# Minibinder design against an Ignavibacteria acyl-CoA thioesterase

Target, acyl-CoA thioesterase from Ignavibacteria: MFTKLVSINFFDTDAAGVLFFGNLFRLAHSAYEEFMSNGNFIRNYFLDNEFAIPIVHTEANYLKPILPSTQLKVELTVEELKESSFALEYFFVNENHAILAKAKTVHVFVSKKEWKKTPIPADVKSYLMKHVS

Starting minibinder: RLAAQDTNVKITIEVSGDGEAEGRMEFLDGTEFEVSIKIKGPLNSYEDFEELIEELDEEYEEYLRKREQ

Co-folded model of the target and the binder:
């Protein structure tokens, strides 16, 4: 399980003092990028000329309000690992261990030349397997 | 704003290979909101994702205005 601590500022909330919806996905995507960087892969797949990793599906479940001045922990796991795709699950947990929101993203490795599915590279697959829940 | 004061909602976004995204919202009372959003390409970066979310938010706000009429 990969974790990232985040602090919710007033800038992240709307006029009612609750986390703006778009910022939940921003936090999830930031956690995703940091998680992948933690793999120390030989290739930087975010800037690679041969491969891309588009997101083809995303979900969010908003369970309880997320208030400003709240310290959250984003808990990230690999929910599913297939030949060319993987699914990440994100839990937004407060200091009292309550889950305030959940997110899921599905990522697919594709070749940029043909824009077709390709197998997940071996180094990436090995890293992802270490984080399967 | 989308999800500003709304809890107990599930948002699903499915991206097709032809550059369209379909967004769906499911509320606790069983109501649903669906919208098709044309995107300029795959969701490869934070900027692509942010643009999609902003468009979904605009469509949801329009839905709310019509719903209250």
């Amino acid at each position: 399980m990969f974790t990232k601590l985040v602090s919710i500022n007033f800038f992240d909330t709307d006029a009612a003092g609750v986390l703006f919806f778009g910022n939940l996905f921003r936090l999830a995507h930031s956690a995703y990028e940091e998680f992948m960087s933690n793999g120390n892969f030989i290739r930087n797949y975010f800037l690679d000329n041969e491969f891309a990793i588009p997101i083809v599906h995303t979900e969010a479940n908003y369970l309880k309000p997320i208030l400003p001045s709240t310290q959250l922990k984003v808990e990230l796991t690999v929910e599913e690992l297939k030949e060319s795709s993987f699914a990440l699950e994100y839990f937004f947990v407060n200091e009292n261990h309550a889950i305030l929101a959940k997110a899921k993203t599905v990522h697919v490795f594709v070749s940029k030349k043909e824009w077709k599915k390709t197998p997940i590279p071996a180094d990436v697959k090995s890293y992802l397997m270490k984080h399967v829940s | 704003r989308l999800a500003a004061q709304d809890t107990n909602v599930k948002i699903t976004i499915e991206v097709s290979g032809d550059g369209e995204a379909e967004g769906r919202m499911e509320f606790l009372d069983g109501t649903e909101f669906e919208v098709s959003i044309k995107i300029k390409g795959p969701l490869n970066s934070y900027e692509d994702f942010e643009e999609l979310i902003e468009e979904l938010d605009e469509e949801y706000e329009e839905y709310l205005r019509k719903r209250e009429q």

All structures and outcomes described here were predicted by computation, and none was measured in an experiment.

## Helix 2 and the target's helical face

The first candidate changed phenylalanine 49 to alanine in binder helix 2, and it scored below the starting design, which served as the reference. The ring had rested against the target's Phe25 and Thr58, bridging a helix and a strand. With alanine, no reliable binding pose emerged, plausibly because a methyl group could not fill that space.

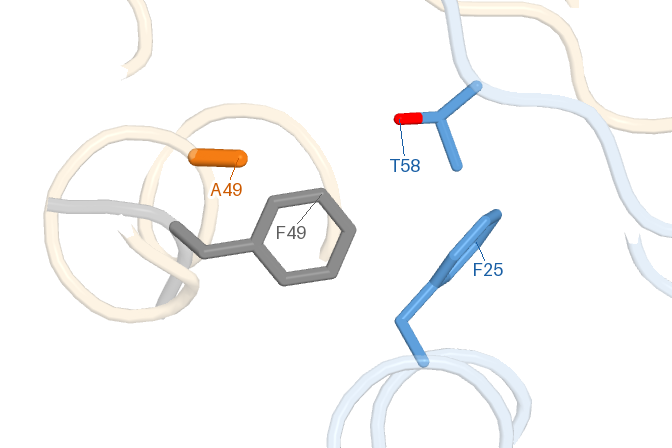
Phenylalanine 49 to alanine near target Phe25 and Thr58, with the old side chain in gray, the new one in orange and target residues in blue. These views use one predicted model apiece and draw its polar contacts as dashes; the discussion ignores those that don't recur across predictions.

The next candidate combined threonine 12 to isoleucine and valine 15 to threonine in strand 1 with tyrosine 46 to leucine and isoleucine 53 to phenylalanine in helix 2. It scored level with the reference and was not kept. The strand substitutions preserved their contacts with target Glu59 and Val56. Leu46 held target Arg26 but lost His29, while Phe53 kept target Phe25 and exchanged Phe21 for Gly22. Small gains and losses may have canceled.

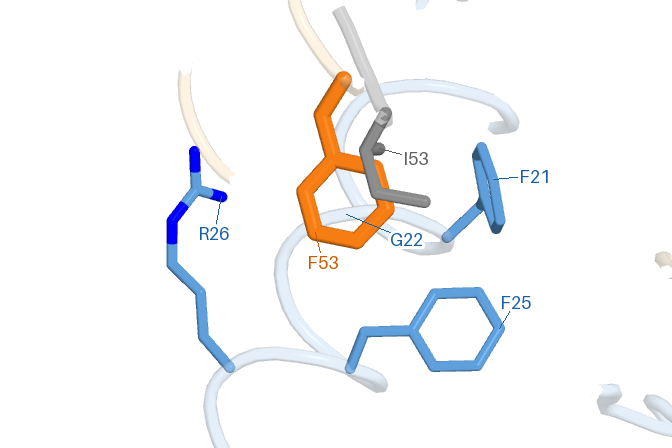
Isoleucine 53 to phenylalanine, with target Phe21, Gly22, Phe25 and Arg26.

## Helix 1 and strand 1

Changing glutamine 5 to lysine in helix 1 left predicted binding essentially unchanged, and the reference stood. Glutamine had only grazed target Ala16, whereas lysine lay against Val18 in the same loop. This peripheral contact apparently added little.

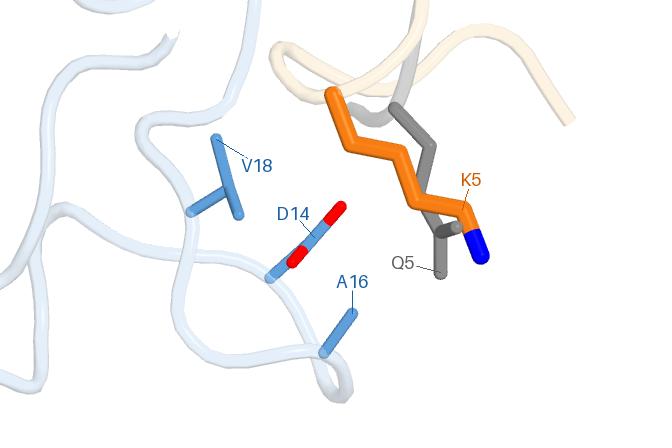
Glutamine 5 to lysine, with target Asp14, Ala16 and Val18.

Substituting isoleucine 13 to proline in strand 1 gave a predicted loss. Ile13 had packed against target Thr58 and shared a backbone hydrogen bond with it, but the variant could not be placed with confidence. Proline lacks an amide hydrogen and fits strands poorly, so it probably disrupted the pairing between binder and target.

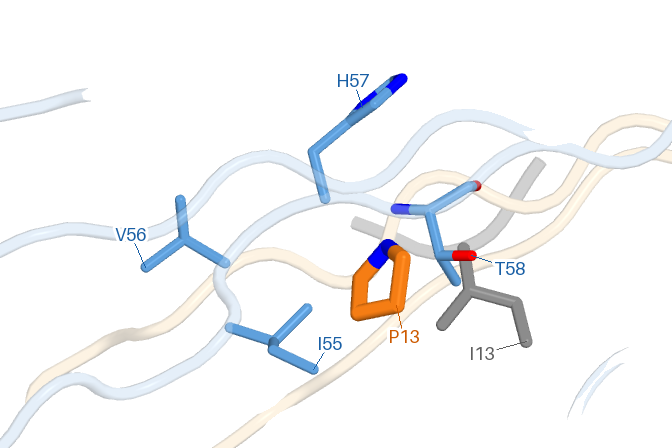
Isoleucine 13 to proline, laid onto the earlier pose beside target Ile55, Val56, His57 and Thr58.

At the same position, isoleucine 13 to phenylalanine produced a large predicted gain and became the reference. Phe13 retained both the hydrogen bond and the packing with target Thr58, and it also reached Phe25. Nearby, binder Ile11 gained target Phe25, and binder Phe49 gained His29 and Ile55, although binder Val15 lost its packing on Val56. The larger ring likely filled out the hydrophobic cluster between the target's strand and helix.

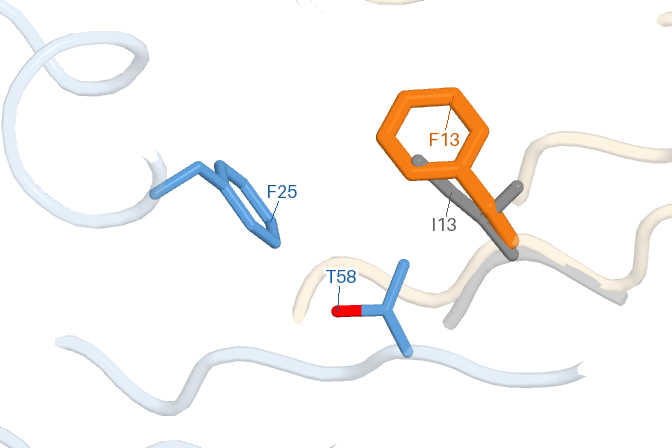
Isoleucine 13 to phenylalanine, with target Phe25 and Thr58.

A candidate pairing lysine 10 to arginine in strand 1 with glycine 41 to asparagine in a loop scored below the reference. Lys10 had formed a salt bridge with target Glu59, whereas arginine only brushed Ala60 and Asn61. Position 41 made no lasting target contact in either form. The missing salt bridge was a plausible cause, but replacing a flexible glycine could also have strained the loop.

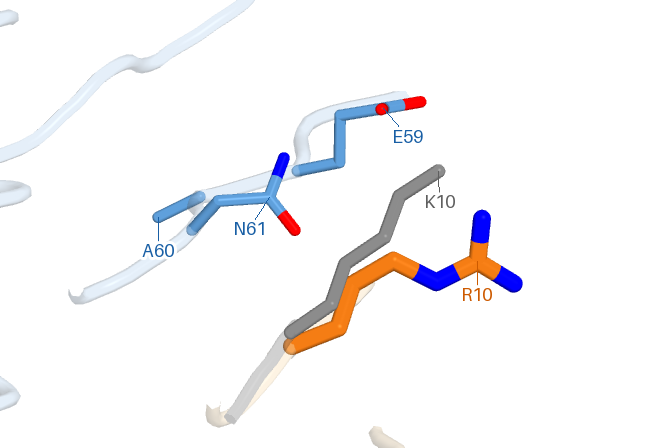
Lysine 10 to arginine, with target Glu59, Ala60 and Asn61.

With aspartate 6 to tyrosine in helix 1, predicted binding was weaker. Aspartate had made no stable contact, while tyrosine packed against target Phe21 and Tyr62 and hydrogen-bonded to the backbone of Leu19 and Phe21. However, binder Phe13 lost its packing on target Thr58, and binder Phe49 lost His29. The new contacts at the edge may have come at the expense of the center.

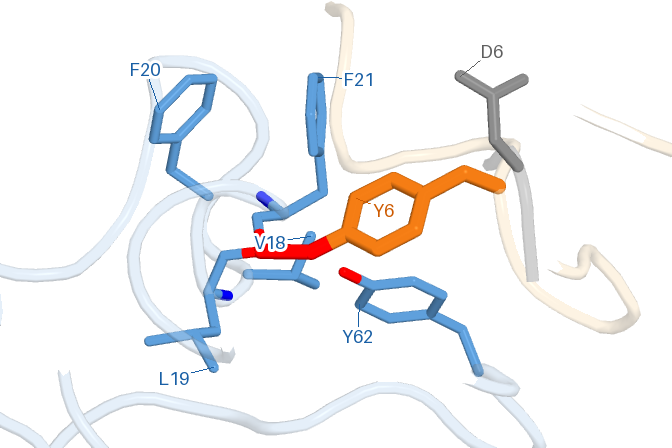
Aspartate 6 to tyrosine, with target Val18, Leu19, Phe20, Phe21 and Tyr62.

## Helix 2, its preceding loop and neighboring sites

The candidate carrying leucine 43 to tyrosine, in the loop before helix 2, underperformed heavily in silico. Leucine had both packed against target Ile55 and made a backbone hydrogen bond to it. Tyrosine kept only the hydrogen bond, and binder Phe13 again lost its packing on target Thr58. The long, flat ring seemed a poor match for a site that accommodated leucine.

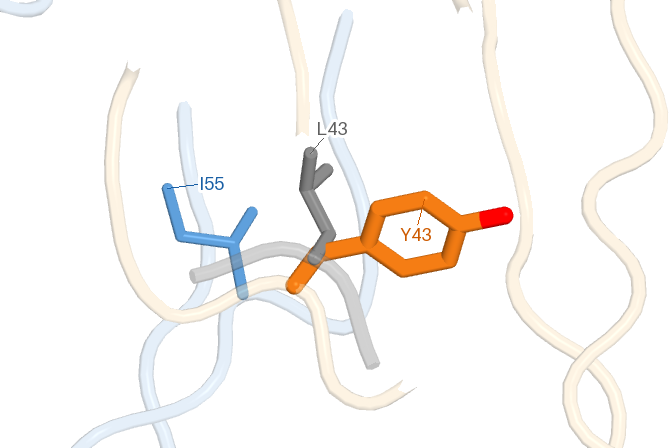
Leucine 43 to tyrosine, with target Ile55.

Leucine 43 to tyrosine was next combined with lysine 10 to histidine, glutamate 14 to glutamine and tyrosine 46 to histidine, and the result scored far below the reference. No dependable pose was found. The original binder residues had engaged the target's Ile55 (Leu43), Glu59 (Lys10), His57 (Glu14) and Arg26 (Tyr46). Tyr43 had already been costly alone, so the effects of the others could not be separated.

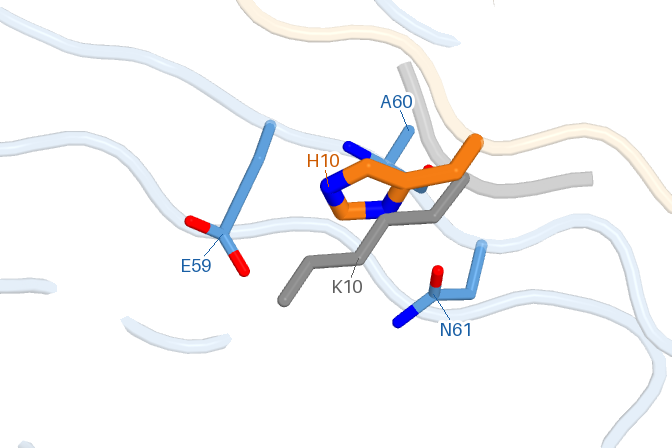
Lysine 10 to histidine, with target Glu59, Ala60 and Asn61.

Another candidate joined arginine 1 to lysine, leucine 2 to alanine and alanine 3 to isoleucine at the N-terminus with phenylalanine 49 to asparagine. It was computed to be strongly unfavorable, and its pose was likewise unresolved. Binder Arg1 and Leu2 had lain against target Phe20 and Phe21, while Ala3 had scarcely reached Asp14. Binder Phe49 had contacted target Phe25, His29, Ile55 and Thr58. A small polar residue in that largely nonpolar site was a likely liability, consistent with the alanine result, though it was not tested alone.

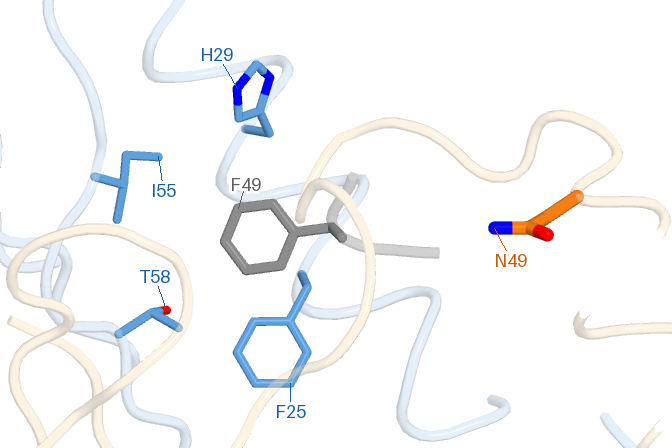
Phenylalanine 49 to asparagine, laid onto the earlier pose beside target Phe25, His29, Ile55 and Thr58.

Together, phenylalanine 49 to isoleucine and isoleucine 53 to valine outperformed the reference in silico, and both were carried forward. Ile49 kept target Phe25 and His29, gave up Ile55 and Thr58, and added Arg26. Val53 kept target Gly22 and Phe25, trading Phe20 and Phe21 for Arg26. Binder Tyr46 also gained a hydrogen bond to target His29 involving the backbone. Smaller side chains that remained hydrophobic may have let helix 2 settle better against the target's helix.

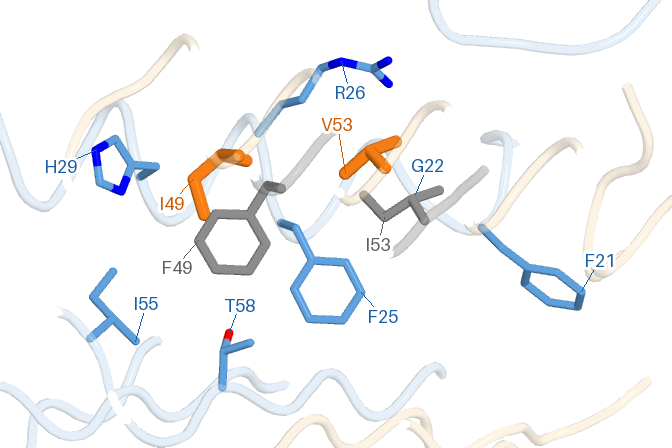
Phenylalanine 49 to isoleucine and isoleucine 53 to valine, with target Phe21, Gly22, Phe25, Arg26, His29, Ile55 and Thr58.

A candidate with asparagine 8 to tyrosine, valine 15 to leucine, proline 42 to isoleucine and isoleucine 49 to phenylalanine showed a large predicted loss. Asn8 had sat loosely at the start of strand 1, whereas tyrosine contacted target Phe21 and the stretch from Tyr62 to Pro65. Leu15 added packing on target Val56, and Ile42 added Pro54 alongside Trp115, while Phe49 lost Arg26. Meanwhile, the binder lost the Lys10 salt bridge, the Tyr46 hydrogen bond and the packing of Phe13 on target Thr58. The added bulk may have displaced more useful interactions.

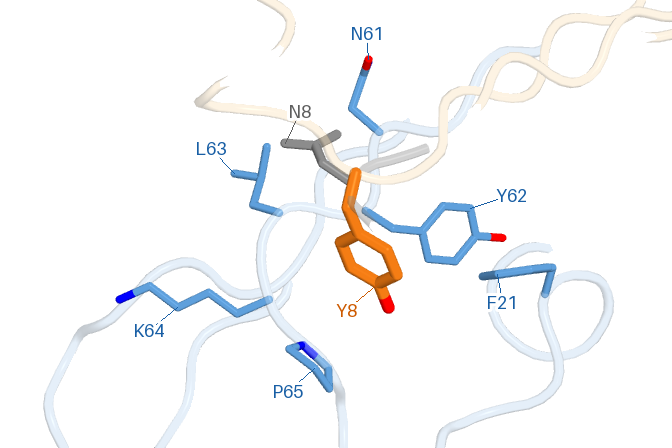
Asparagine 8 to tyrosine, with target Phe21, Asn61, Tyr62, Leu63, Lys64 and Pro65.

## Helix 1, strand 1 and the loop beside the target's strand

Aspartate 6 to tyrosine, tried on the updated reference, was computed to be neutral and was not retained. This time the ring only skimmed target Tyr62. Binder Asn8 gained a backbone hydrogen bond to that residue, while binder Ile49 lost target His29. The effect of Tyr6 appeared to depend on the surrounding sequence.

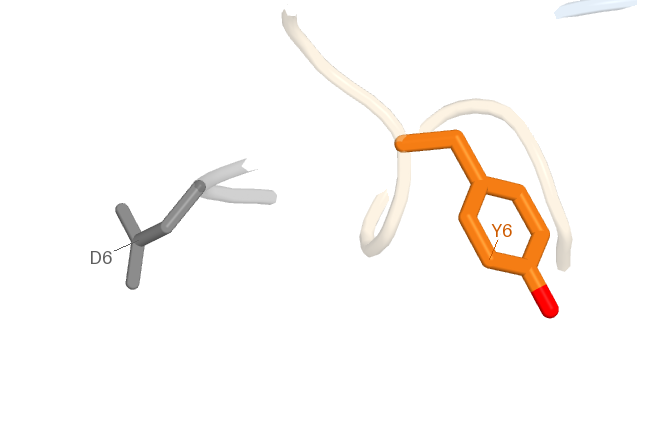
Aspartate 6 to tyrosine, with the old binder laid onto the new pose and no target residue near enough to draw.

Combining alanine 4 to arginine in helix 1 with valine 9 to threonine in strand 1 was computed to be unfavorable. Ala4 had been in slight contact with target Leu19, and arginine found no consistent partner. Thr9 preserved valine's packing on target Phe21 and its backbone hydrogen bond with Tyr62. These nearly unchanged contacts did not explain the loss.

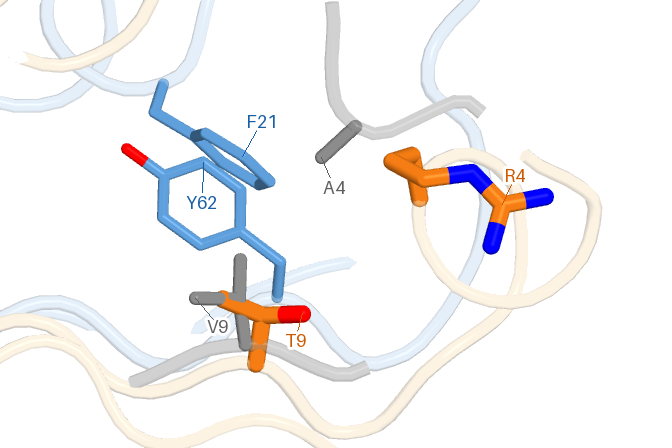
Valine 9 to threonine and alanine 4 to arginine, with target Phe21 and Tyr62.

Predicted binding was much weaker with glutamine 5 to aspartate and asparagine 44 to methionine, and no credible pose remained. Gln5 had lightly touched target Pro65, while Asn44, just before helix 2, had skirted His29, Ala52, Ile53 and Pro54. Such faint contacts offered little explanation. Asparagine often caps the start of a helix, so its removal might have affected the binder's own structure.

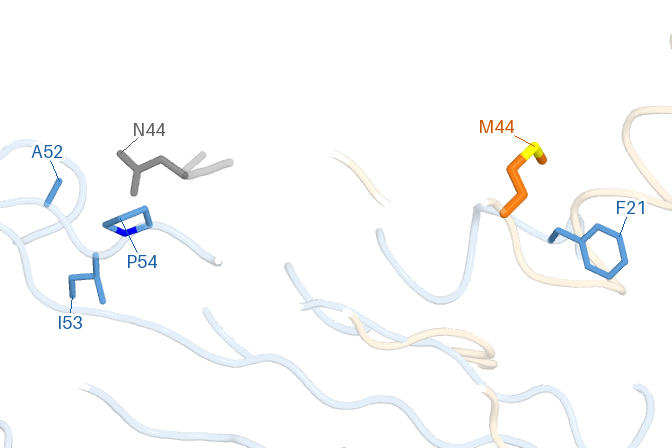
Asparagine 44 to methionine, laid onto the earlier pose with target Phe21, Ala52, Ile53 and Pro54.

The single substitution leucine 43 to methionine scored far below the reference. Methionine kept the backbone hydrogen bond and packing with target Ile55 and even reached Thr58, so the contacts alone did not account for the result. Taken with the tyrosine variant, it suggested that this site preferred leucine's compact, branched shape to a longer side chain.

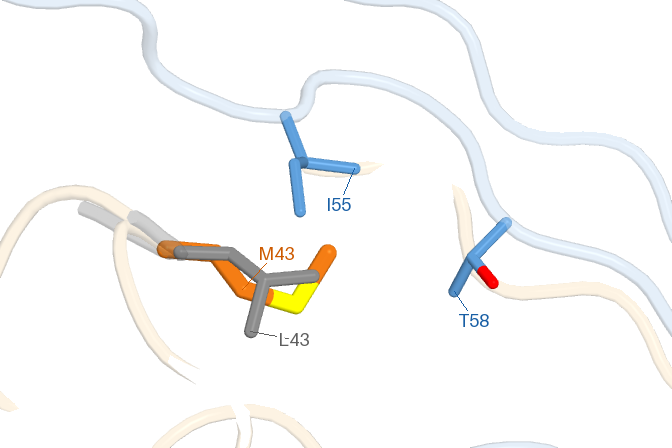
Leucine 43 to methionine, with target Ile55 and Thr58.

A candidate uniting aspartate 6 to tyrosine, asparagine 8 to glycine, valine 9 to threonine and isoleucine 11 to valine gave a predicted gain and became the reference. The binder's pose shifted. Tyr6 now packed on target Phe21, which Thr9 no longer did, and Gly8 joined Thr9 in backbone hydrogen bonding to Tyr62. Val11 preserved isoleucine's packing on target Phe21, Phe25 and Tyr62 and its backbone bond with Ala60. Farther along, binder Val15, Ile49 and Val53 gained target Val56, Ile55 and Phe21, respectively, though Ile49 lost His29. Trimming the strand may have made room for the tyrosine, but no single substitution could be credited.

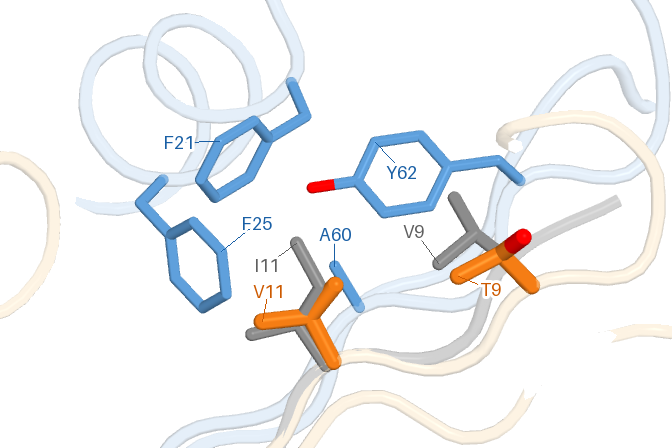
Isoleucine 11 to valine and valine 9 to threonine, with target Phe21, Phe25, Ala60 and Tyr62.

The pair lysine 10 to arginine and tyrosine 46 to phenylalanine underperformed by a wide margin in silico. Arg10 kept the salt bridge with target Glu59 and the packing on Asn61. Phe46 retained tyrosine's contacts with target Arg26 and His29, and binder Glu50 even gained a salt bridge with Arg26. The contacts did not explain the loss. Both candidates containing Arg10 had fared poorly, but neither isolated it.

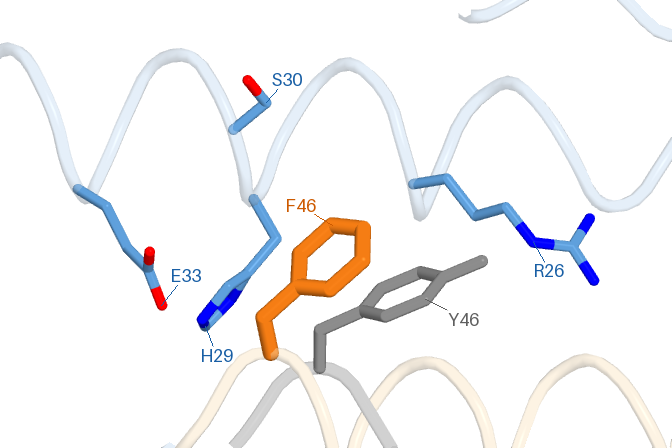
Tyrosine 46 to phenylalanine, with target Arg26, His29, Ser30 and Glu33.

## The whole interface

The best design overall carried Tyr6, Gly8, Thr9, Val11, Phe13, Ile49 and Val53. It scored far above the starting design, and its interface was predicted with confidence.

Final minibinder: RLAAQYTGTKVTFEVSGDGEAEGRMEFLDGTEFEVSIKIKGPLNSYEDIEELVEELDEEYEEYLRKREQ

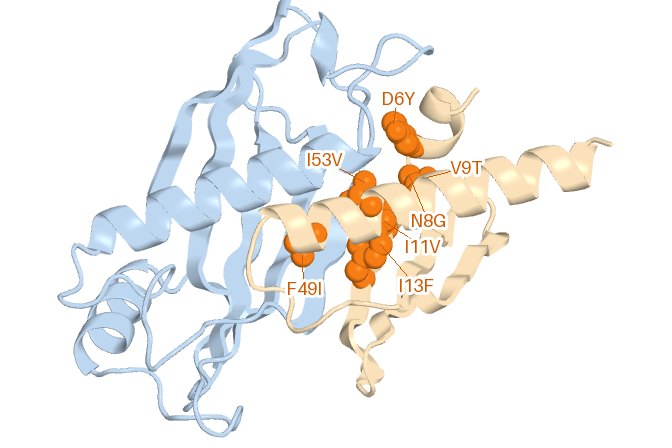
The final complex, with the target in pale blue, the binder in pale orange and side chains that differ from the start as orange spheres.

The predictions favored a binder that paired its backbone with the target's strand from Ile55 to Tyr62 and covered the adjacent Phe21 and Phe25 with hydrophobic side chains. Phenylalanine at binder position 13, reaching target Phe25 and Thr58, was the clearest single gain. Position 49 favored a substantial nonpolar residue, with isoleucine doing well alongside Val53, and position 43 favored leucine against target Ile55. Tyr6 was favorable only in the company of Gly8, Thr9 and Val11.

At the polar margins, the favored design kept binder Lys10 against target Glu59, Glu14 against His57, and Tyr46 against Arg26 and His29, although none was tested alone. The predictions disfavored proline at position 13, small or polar residues at 49, and tyrosine or methionine at 43. They also argued against adding bulk at the edges when it loosened the central packing, since extra contacts often accompanied weaker predicted binding.